The target is the Asp23/Gls24 family envelope stress response protein from a Syntrophomonadaceae bacterium.

Target sequence: MNKKQPRHFASISNEYGIISISEGLVASIVGLAASECYGVVGMVSRKPGGELGELLKRDFSGRGVAVGWKEEKLYIQVFIVVSYGTRISEVANNVIRQVHYAVEKTTGLPVAKVKVFVQGVKAANH

Starting minibinder: MSKEQELKVWKLMRKLNKELEKEGGFQLGAKKKIPLKELVEQLKKDEEISEKANKILDKIEEILNQ

In silico complex, binder last:
């Protein structure tokens, strides 16, 4: 996809104007939400694969996020690095919940699936 | 690791990721560039991981430790 004209998933009109919801916007919301979760110390870019691969054309800007749109629903993959000593399952579940909530709250678009890939473990930043 | 050992780990990783996704909704990265030994060690300390997944983790750890 050319950076000049990103895809739009939906447009929202109100008395103040039109808001276009693009892959880039959704990816930014996802990346922010995931990076703020306890136990997440980084995001690592990775090509999408598996059952969502056809829907996820590319990840965004090295943020470790891939976004797809099918049947008016969002499909999201998040690629994270977790903090050493955390419970990986708890970190991943929290990321899933927080990403799902943040995207639906901010965009109003339904999220069909959030899938988390744990790519590594590192000491927390100091 | 040998090519044979890498193939065994890859197959076990596929089985592990099936279990993790079913029970926890996540997967480990499946390529050899991830720090698999460290991830396996940390994941084995996670009491929310099922017995079935832990048995797979044990097999992977055995191969990684030679």
């Amino acid at each position: 996809m050319n950076k000049k004209q990103p895809r739009h998933f939906a447009s929202i009109s109100n008395e103040y104007g039109i808001i276009s919801i693009s892959e880039g916007l959704v990816a930014s919301i996802v990346g922010l939400a995931a990076s703020e979760c306890y136990g997440v110390v980084g995001m690592v870019s990775r090509k999408p694969g598996g059952e969502l691969g056809e829907l996820l054309k590319r990840d965004f800007s090295g943020r470790g996020v891939a976004v797809g749109w099918k049947e008016e629903k969002l499909y999201i993959q998040v690629f994270i690095v977790v903090s050493y000593g955390t419970r990986i399952s708890e970190v991943a579940n929290n990321v899933i919940r927080q990403v799902h909530y943040a995207v639906e709250k901010t965009t109003g678009l339904p999220v069909a699936k959030v899938k988390v890939f744990v790519q590594g473990v590192k000491a927390a930043n100091h | 690791m040998s090519k044979e050992q890498e193939l065994k780990v890859w197959k076990l990783m596929r089985k592990l990721n099936k279990e993790l996704e079913k029970e926890g909704g996540f997967q480990l990265g499946a390529k050899k560039k991830i720090p698999l030994k460290e991830l396996v060690e940390q994941l084995k300390k996670d009491e929310e991981i099922s017995e079935k997944a832990n048995k797979i983790l044990d097999k992977i750890e055995e191969i990684l430790n030679q």

All structures and binding effects described here were computed, and none was measured.

## Mutant 1: E47L

E47, in the loop after the binder's second helix, formed a salt bridge with target R87. Against the starting design, E47L was predicted to leave a poorer binder. The leucine only grazed R87, so the loss of charge pairing was the likely cost.

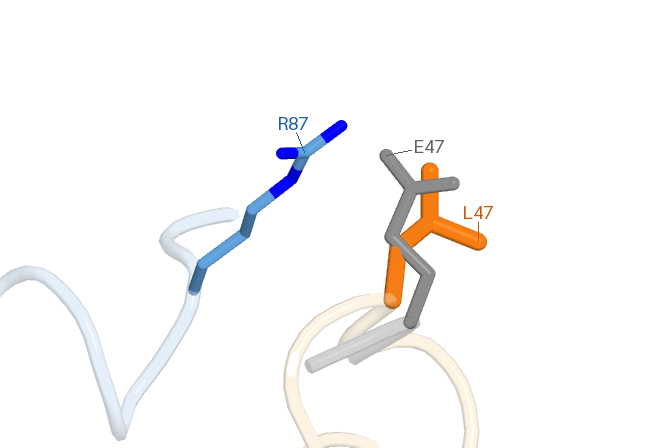
E47L beside target R87, with the old side chain in gray, the new one in orange and target residues in blue. The close-ups each come from a single predicted structure, whose polar contacts are dashed; the text follows the consensus of the predictions, so the two can differ.

## Mutant 2: L57A

L57 sat in the binder's third helix and had no lasting contact with the target. The binder with L57A was expected to bind more avidly than the starting design, and it became the incumbent, the design on which further swaps were made. The alanine made no lasting contact either, so the contacts did not explain the gain.

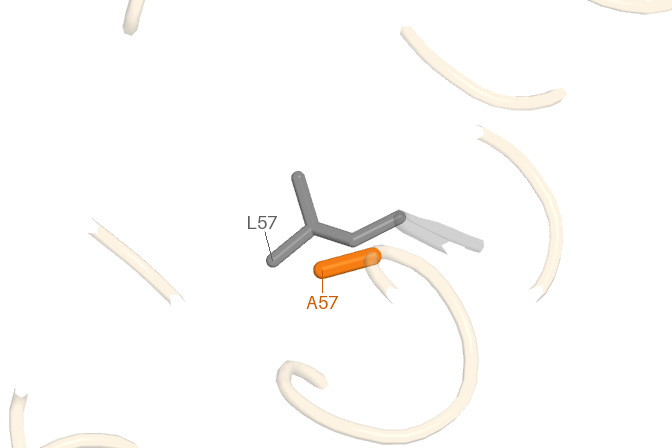
L57A, with no target residue near enough to be drawn.

## Mutant 3: Q27Y+P35L+Q42F

Q27, on the binder's strand, lay against target K115 and F117 and made backbone hydrogen bonds with V116 and V118. In the binder's second helix, P35 rested on target G120, while Q42 hydrogen-bonded to target S83, G85 and T86 and nestled against Y84, I88 and V121.

Modelled with the target, the mutant seemed a far weaker binder than the incumbent. It could not be placed reliably. Phenylalanine cannot supply glutamine's side-chain hydrogen bonds, a plausible cause, though any of the swaps may have contributed.

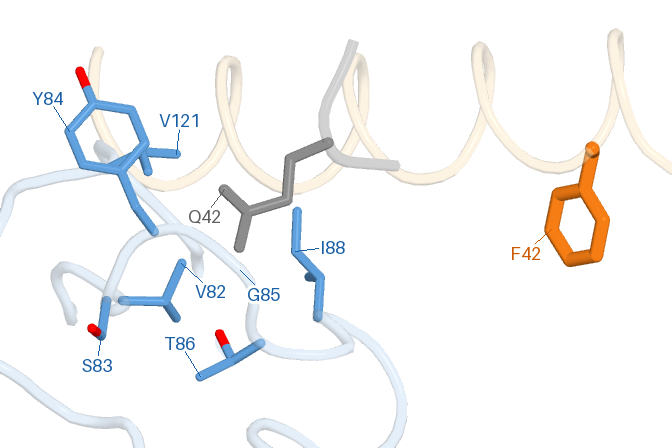
Q42F, overlaid on the earlier design's pose, with target residues V82 to T86, I88 and V121.

## Mutant 4: Q27K

This swap changed only the binder glutamine lying across target K115 and F117. The resulting interface was predicted to bind worse than the incumbent's. K27 kept the backbone hydrogen bonds and the F117 contact but brought a positive charge near target K115, and binder E21 lost its salt bridge to target K113. Repulsion between the lysines was a likely reason.

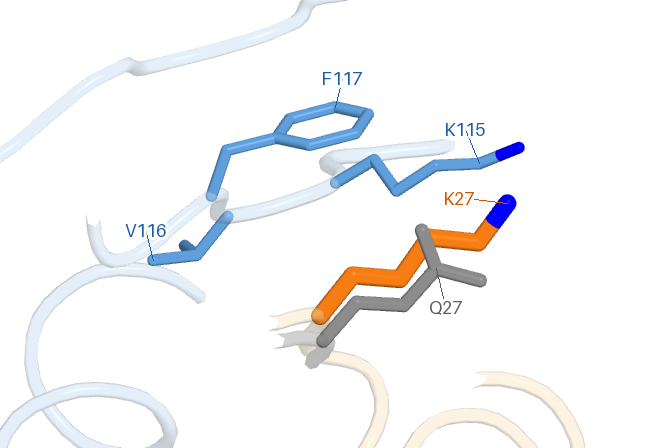
Q27K with target K115, V116 and F117.

## Mutant 5: G29Q

G29, just past the binder's strand, made a backbone hydrogen bond with target V118. The computed effect of G29Q on binding was about neutral, and the incumbent stayed. Q29 kept that bond, leaned on target F117 and hydrogen-bonded to Q119. Binder L39 also reached target Q119, while binder P35 left target G120. The new contacts apparently brought no net benefit.

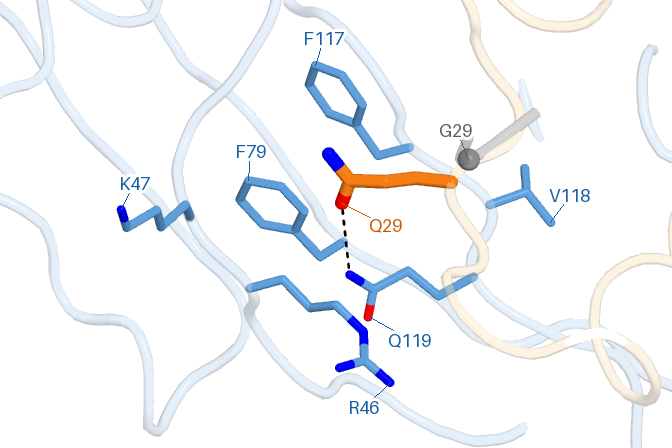
G29Q among target residues including F117, V118 and Q119.

## Mutant 6: I34N+E38F+L43M

In the binder's second helix, I34 touched target Q119, E38 skimmed target Y84 and V121, and L43 pressed against target I88. Given these swaps, the mutant was expected to roughly equal the incumbent in binding, and it was not kept.

N34 had no stable contact, F38 remained peripheral and M43 only brushed I88. Binder G29 gained a backbone hydrogen bond to Q119, but binder P35 left target G120 and binder E48 lost a salt bridge with target R87. Gains and losses may have cancelled.

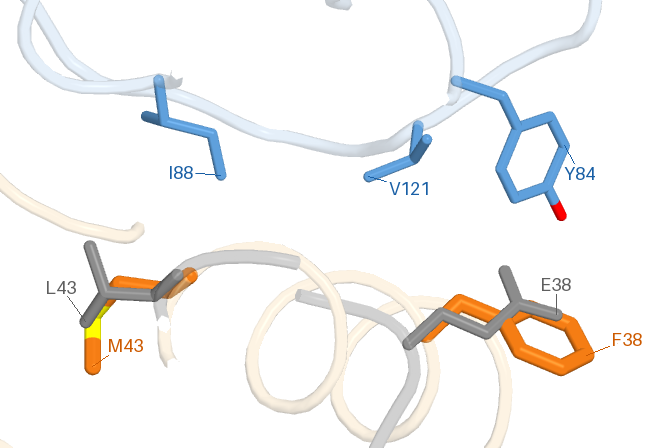
E38F+L43M with target Y84, I88 and V121.

## Mutant 7: F26L+Q27N+I49L

On the binder's strand, F26 sat against target I88, S89, A92 and V116, and Q27 ran alongside target K115 to V118. Binder loop residue I49 grazed target S89. Against the incumbent, the swaps were predicted to leave a much poorer binder. No dependable binding arrangement emerged. The smaller strand side chains may have covered the target less well, but their effects could not be separated from that of I49L.

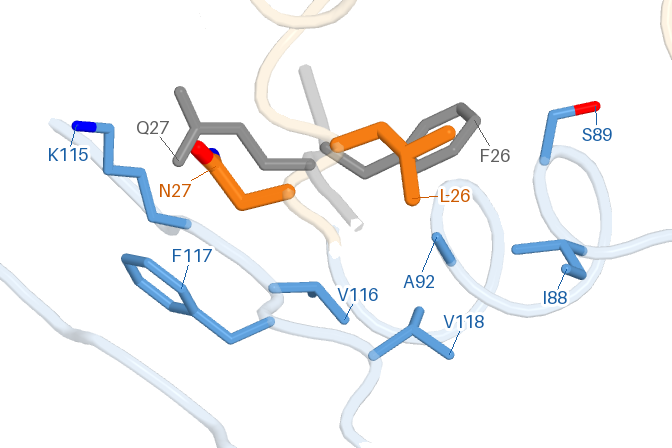
F26L+Q27N with target I88, S89, A92 and K115 to V118.

## Mutant 8: L28T

L28, also on the binder's strand, made only light contact with target I88 and V118. The binder with L28T was expected to bind far less avidly than the incumbent. Its position on the target became uncertain. Such light contacts did not account for so large a loss; the leucine may instead have braced the strand against the rest of the binder.

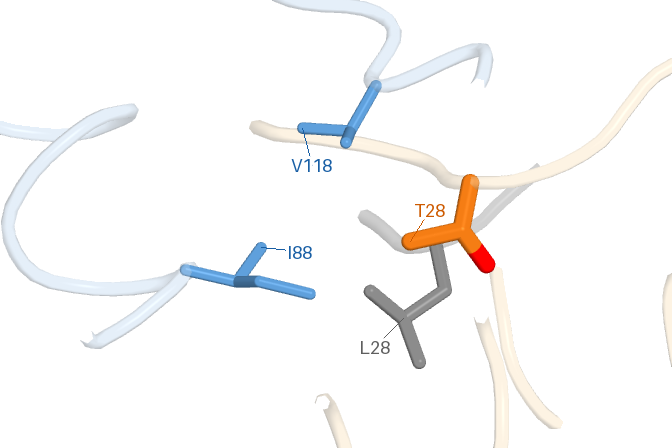
L28T with target I88 and V118.

## Mutant 9: L28A

The same binder leucine, near target I88 and V118, was swapped for alanine. In the modelled complex, this mutant appeared a far weaker binder than the incumbent, again without a trustworthy placement. Since polar threonine and nonpolar alanine both fared badly, the position probably needed hydrophobic bulk.

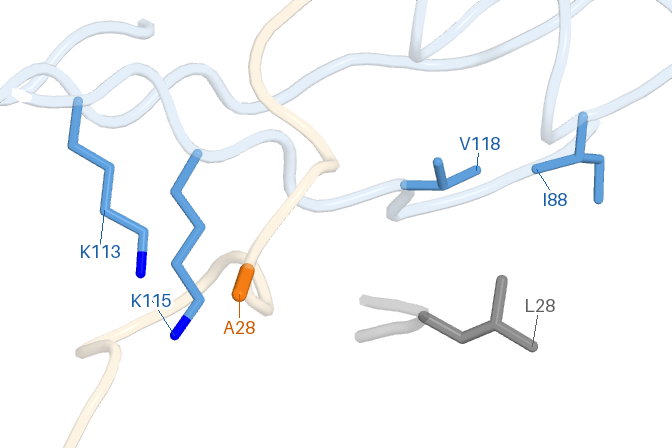
L28A, overlaid on the earlier design's pose, with target I88, K113, K115 and V118.

## Mutant 10: I34A

I34, in the binder's second helix, rested against target Q119. With I34A, the interface was predicted to bind better, and the mutant became the incumbent, carrying L57A+I34A.

A34 had no lasting target contact, binder L39 now met Q119, and binder P35 left target G120. A smaller side chain may have let the helix settle differently. However, G29Q had produced the same L39 and P35 changes without a gain, so these were an incomplete explanation.

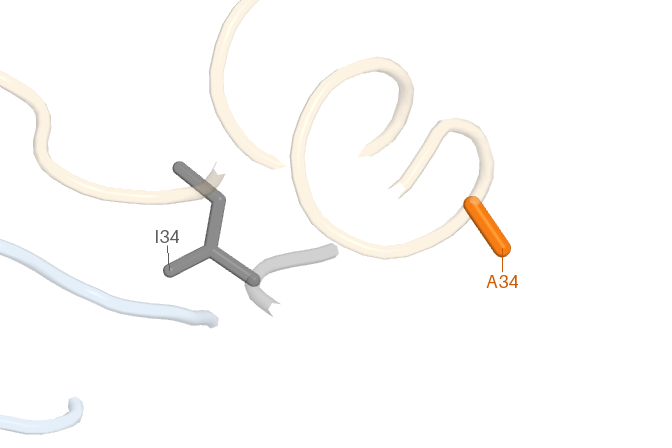
I34A, with the old binder overlaid on the new pose and no target residue near enough to be drawn.

## Mutant 11: E48G

Binder loop residue E48, like its neighbor E47, formed a salt bridge with target R87. The computed effect of E48G on binding was roughly neutral, so the incumbent stood. The glycine gave up the bridge and only skimmed target S89. This bridge seemed dispensable, perhaps because E47 was still available to pair with R87.

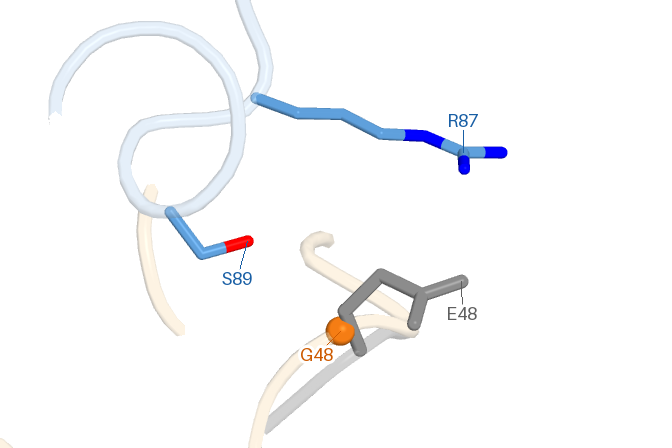
E48G with target R87 and S89.

## Mutant 12: E19Q+E21Y+E48G

In the binder's first helix, E19 had no stable target contact, while E21 formed salt bridges with target K113 and K115 and lay against the latter. Binder E48 paired with target R87. Given these swaps, the mutant was expected to surpass the incumbent in binding, and all three were carried forward.

Q19 stayed off the interface, Y21 rested on K115 without the salt bridges, and G48 brushed target S89. Binder Q27 gained a hydrogen bond to K115. An aromatic ring can sit well along lysine's hydrocarbon stem, which may have helped. E48G had been neutral alone, hinting at a role for the helix swaps, but neither was tested separately.

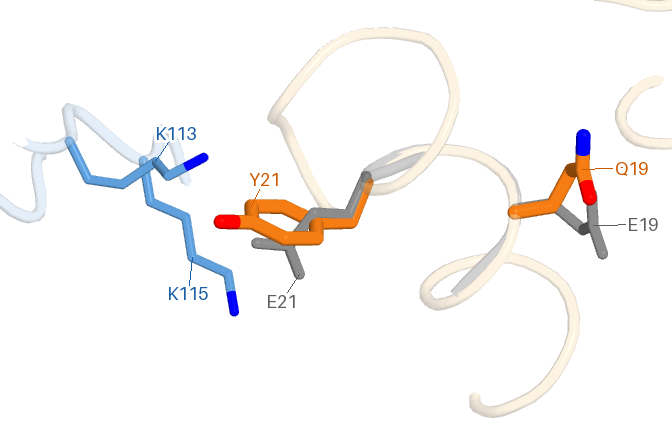
E19Q+E21Y with target K113 and K115.

## Mutant 13: F26M+Q27L+G29T

Binder F26 covered the target patch around I88 and A92, Q27 engaged target K115 to V118, and G29 bonded to the backbone of V118. Modelled in complex, the mutant looked a much weaker binder than the incumbent. It found no convincing position on the target. Losing the aromatic ring, the glutamine amide or glycine's backbone freedom could each have disturbed the pairing of binder and target strands.

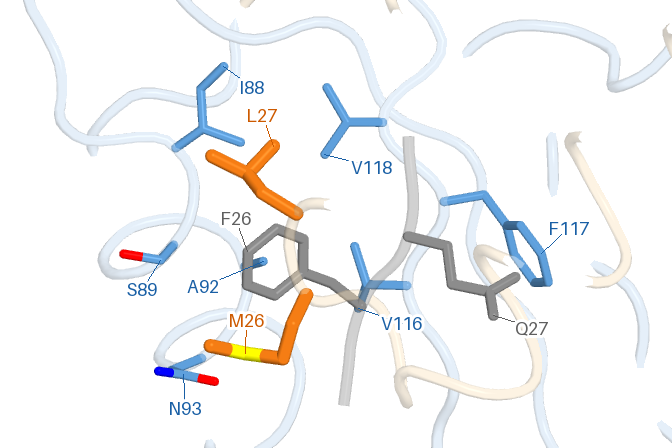
F26M+Q27L with target I88, S89, A92, N93 and V116 to V118.

## Mutant 14: F26K+Q27N+L43A

Binder F26 and L43 both pressed on target I88, from the strand and second helix respectively, while Q27 lay over target K115 and F117. This mutant's interface was predicted to bind far worse than the incumbent's. The complex was too uncertain to assign new contacts. Putting a charge on a largely nonpolar patch while shortening nearby side chains was probably costly, though no single swap could be blamed.

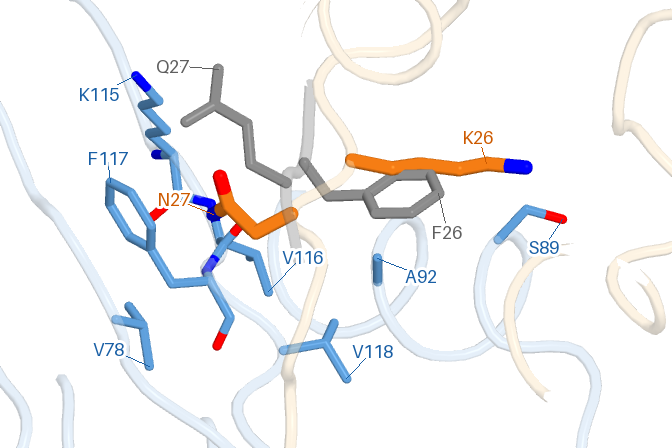
F26K+Q27N, overlaid on the earlier design's pose, with target V78, S89, A92 and K115 to V118.

## Mutant 15: A30L

A30, in the loop after the binder's strand, lightly touched target V118 and Q119. The computed effect of A30L on binding was detrimental, and the incumbent remained. L30 merely grazed Q119, binder L39 lost contact with V118 and Q119, and binder Q42 lost its hydrogen bond to the backbone of target G85. The added bulk may have nudged the second helix out of place.

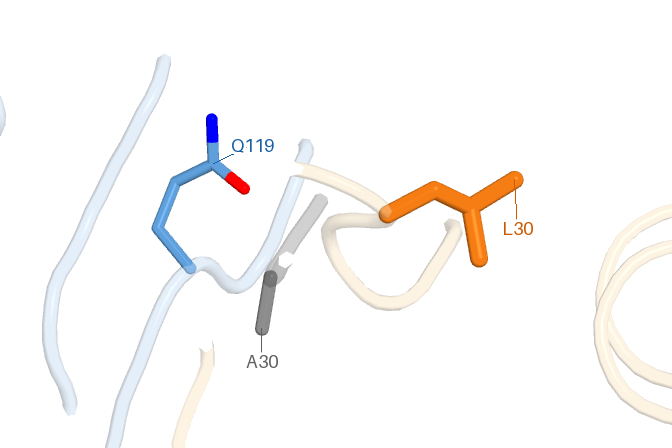
A30L beside target Q119.

## Mutant 16: G25V+Q27K+E38S

G25, just before the binder's strand, made a backbone hydrogen bond with target V116. Binder Q27 and E38 hydrogen-bonded to target K115 and Y84, respectively. Given these swaps, the mutant was expected to fall far short of the incumbent in binding.

V25 touched target I96 but lost the backbone bond, K27 again put like charges together at K115, and S38 only skimmed target Y84 and V121. Q27K alone had cost less in an earlier design, so the other swaps plausibly added to the damage.

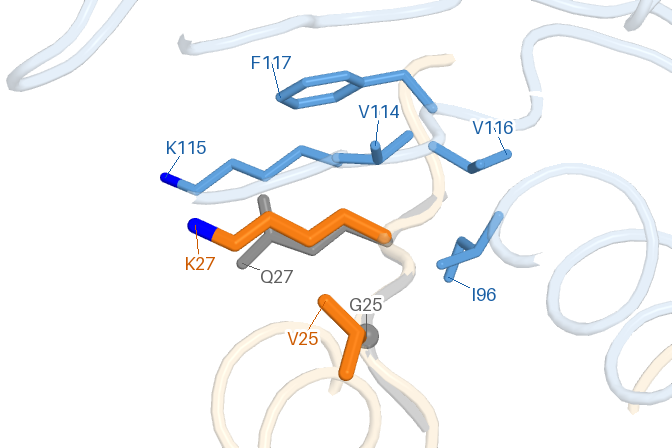
G25V+Q27K with target I96 and V114 to F117.

## Mutant 17: L43W+D46I+E47Y

Binder L43 rested on target I88. In the following loop, D46 lay against target R87 and hydrogen-bonded to S89 and to the backbone of I88 and S89, while E47 formed its salt bridge with R87. Against the incumbent, the swaps were predicted to leave a far poorer binder. No reliable complex emerged. Removing both carboxylates probably undid the loop's polar attachment, and tryptophan may have crowded I88, but these causes were not isolated.

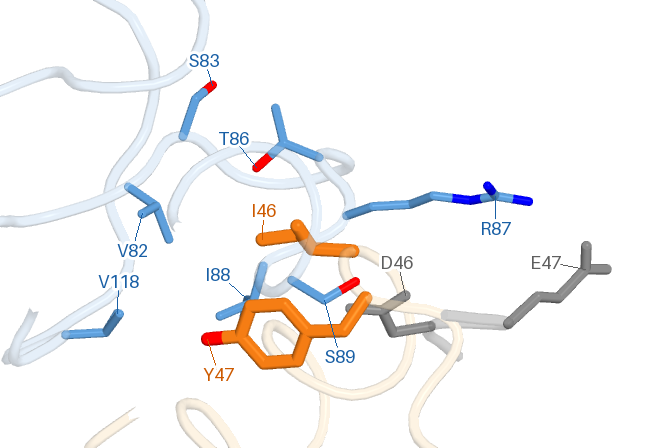
D46I+E47Y, overlaid on the earlier design's pose, with target residues including T86, R87, I88 and S89.

## The resulting design

The best design was mutant 12, carrying E19Q+E21Y+I34A+E48G+L57A. It was predicted to bind far better than the starting design, and its interface was modelled with confidence.

Final sequence: MSKEQELKVWKLMRKLNKQLYKEGGFQLGAKKKAPLKELVEQLKKDEGISEKANKIADKIEEILNQ

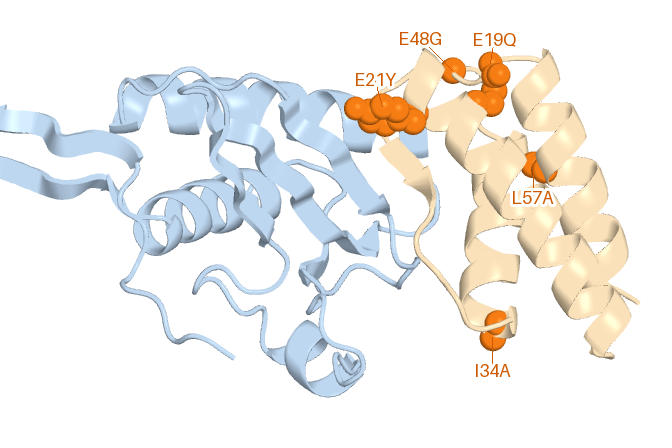
The whole final complex, with the target in pale blue, the binder in pale orange and side chains that differ from the start as orange spheres.

## What this target wants from a binder

The predictions favored a binder strand paired with the backbone of target V116 and V118 through G25, Q27 and G29. The best design kept aromatic F26 on the target patch of I88, S89, A92 and V116, an uncharged Q27 across K115 and F117, and a bulky hydrophobic L28. Tyrosine at binder position 21 was compatible with target K115, and salt bridges there appeared unnecessary.

Along the second helix and its loop, the favored binder kept hydrophobic L39 against target V118 to V121 and L43 against target I88. Its polar anchors were the Q42 amide at target S83, G85 and T86, the D46 carboxylate at target I88 and S89, and acidic E47 at target R87. Support for F26, Q42, L43 and D46 came only from contacts and combined swaps, and L39 was never changed.

The predictions also favored alanine at binder positions 34 and 57, out of steady contact with the target. They argued against a positive charge at binder position 27, a small residue at 28, added bulk at 30, loss of the acid at 47, and replacing F26 and Q27 together.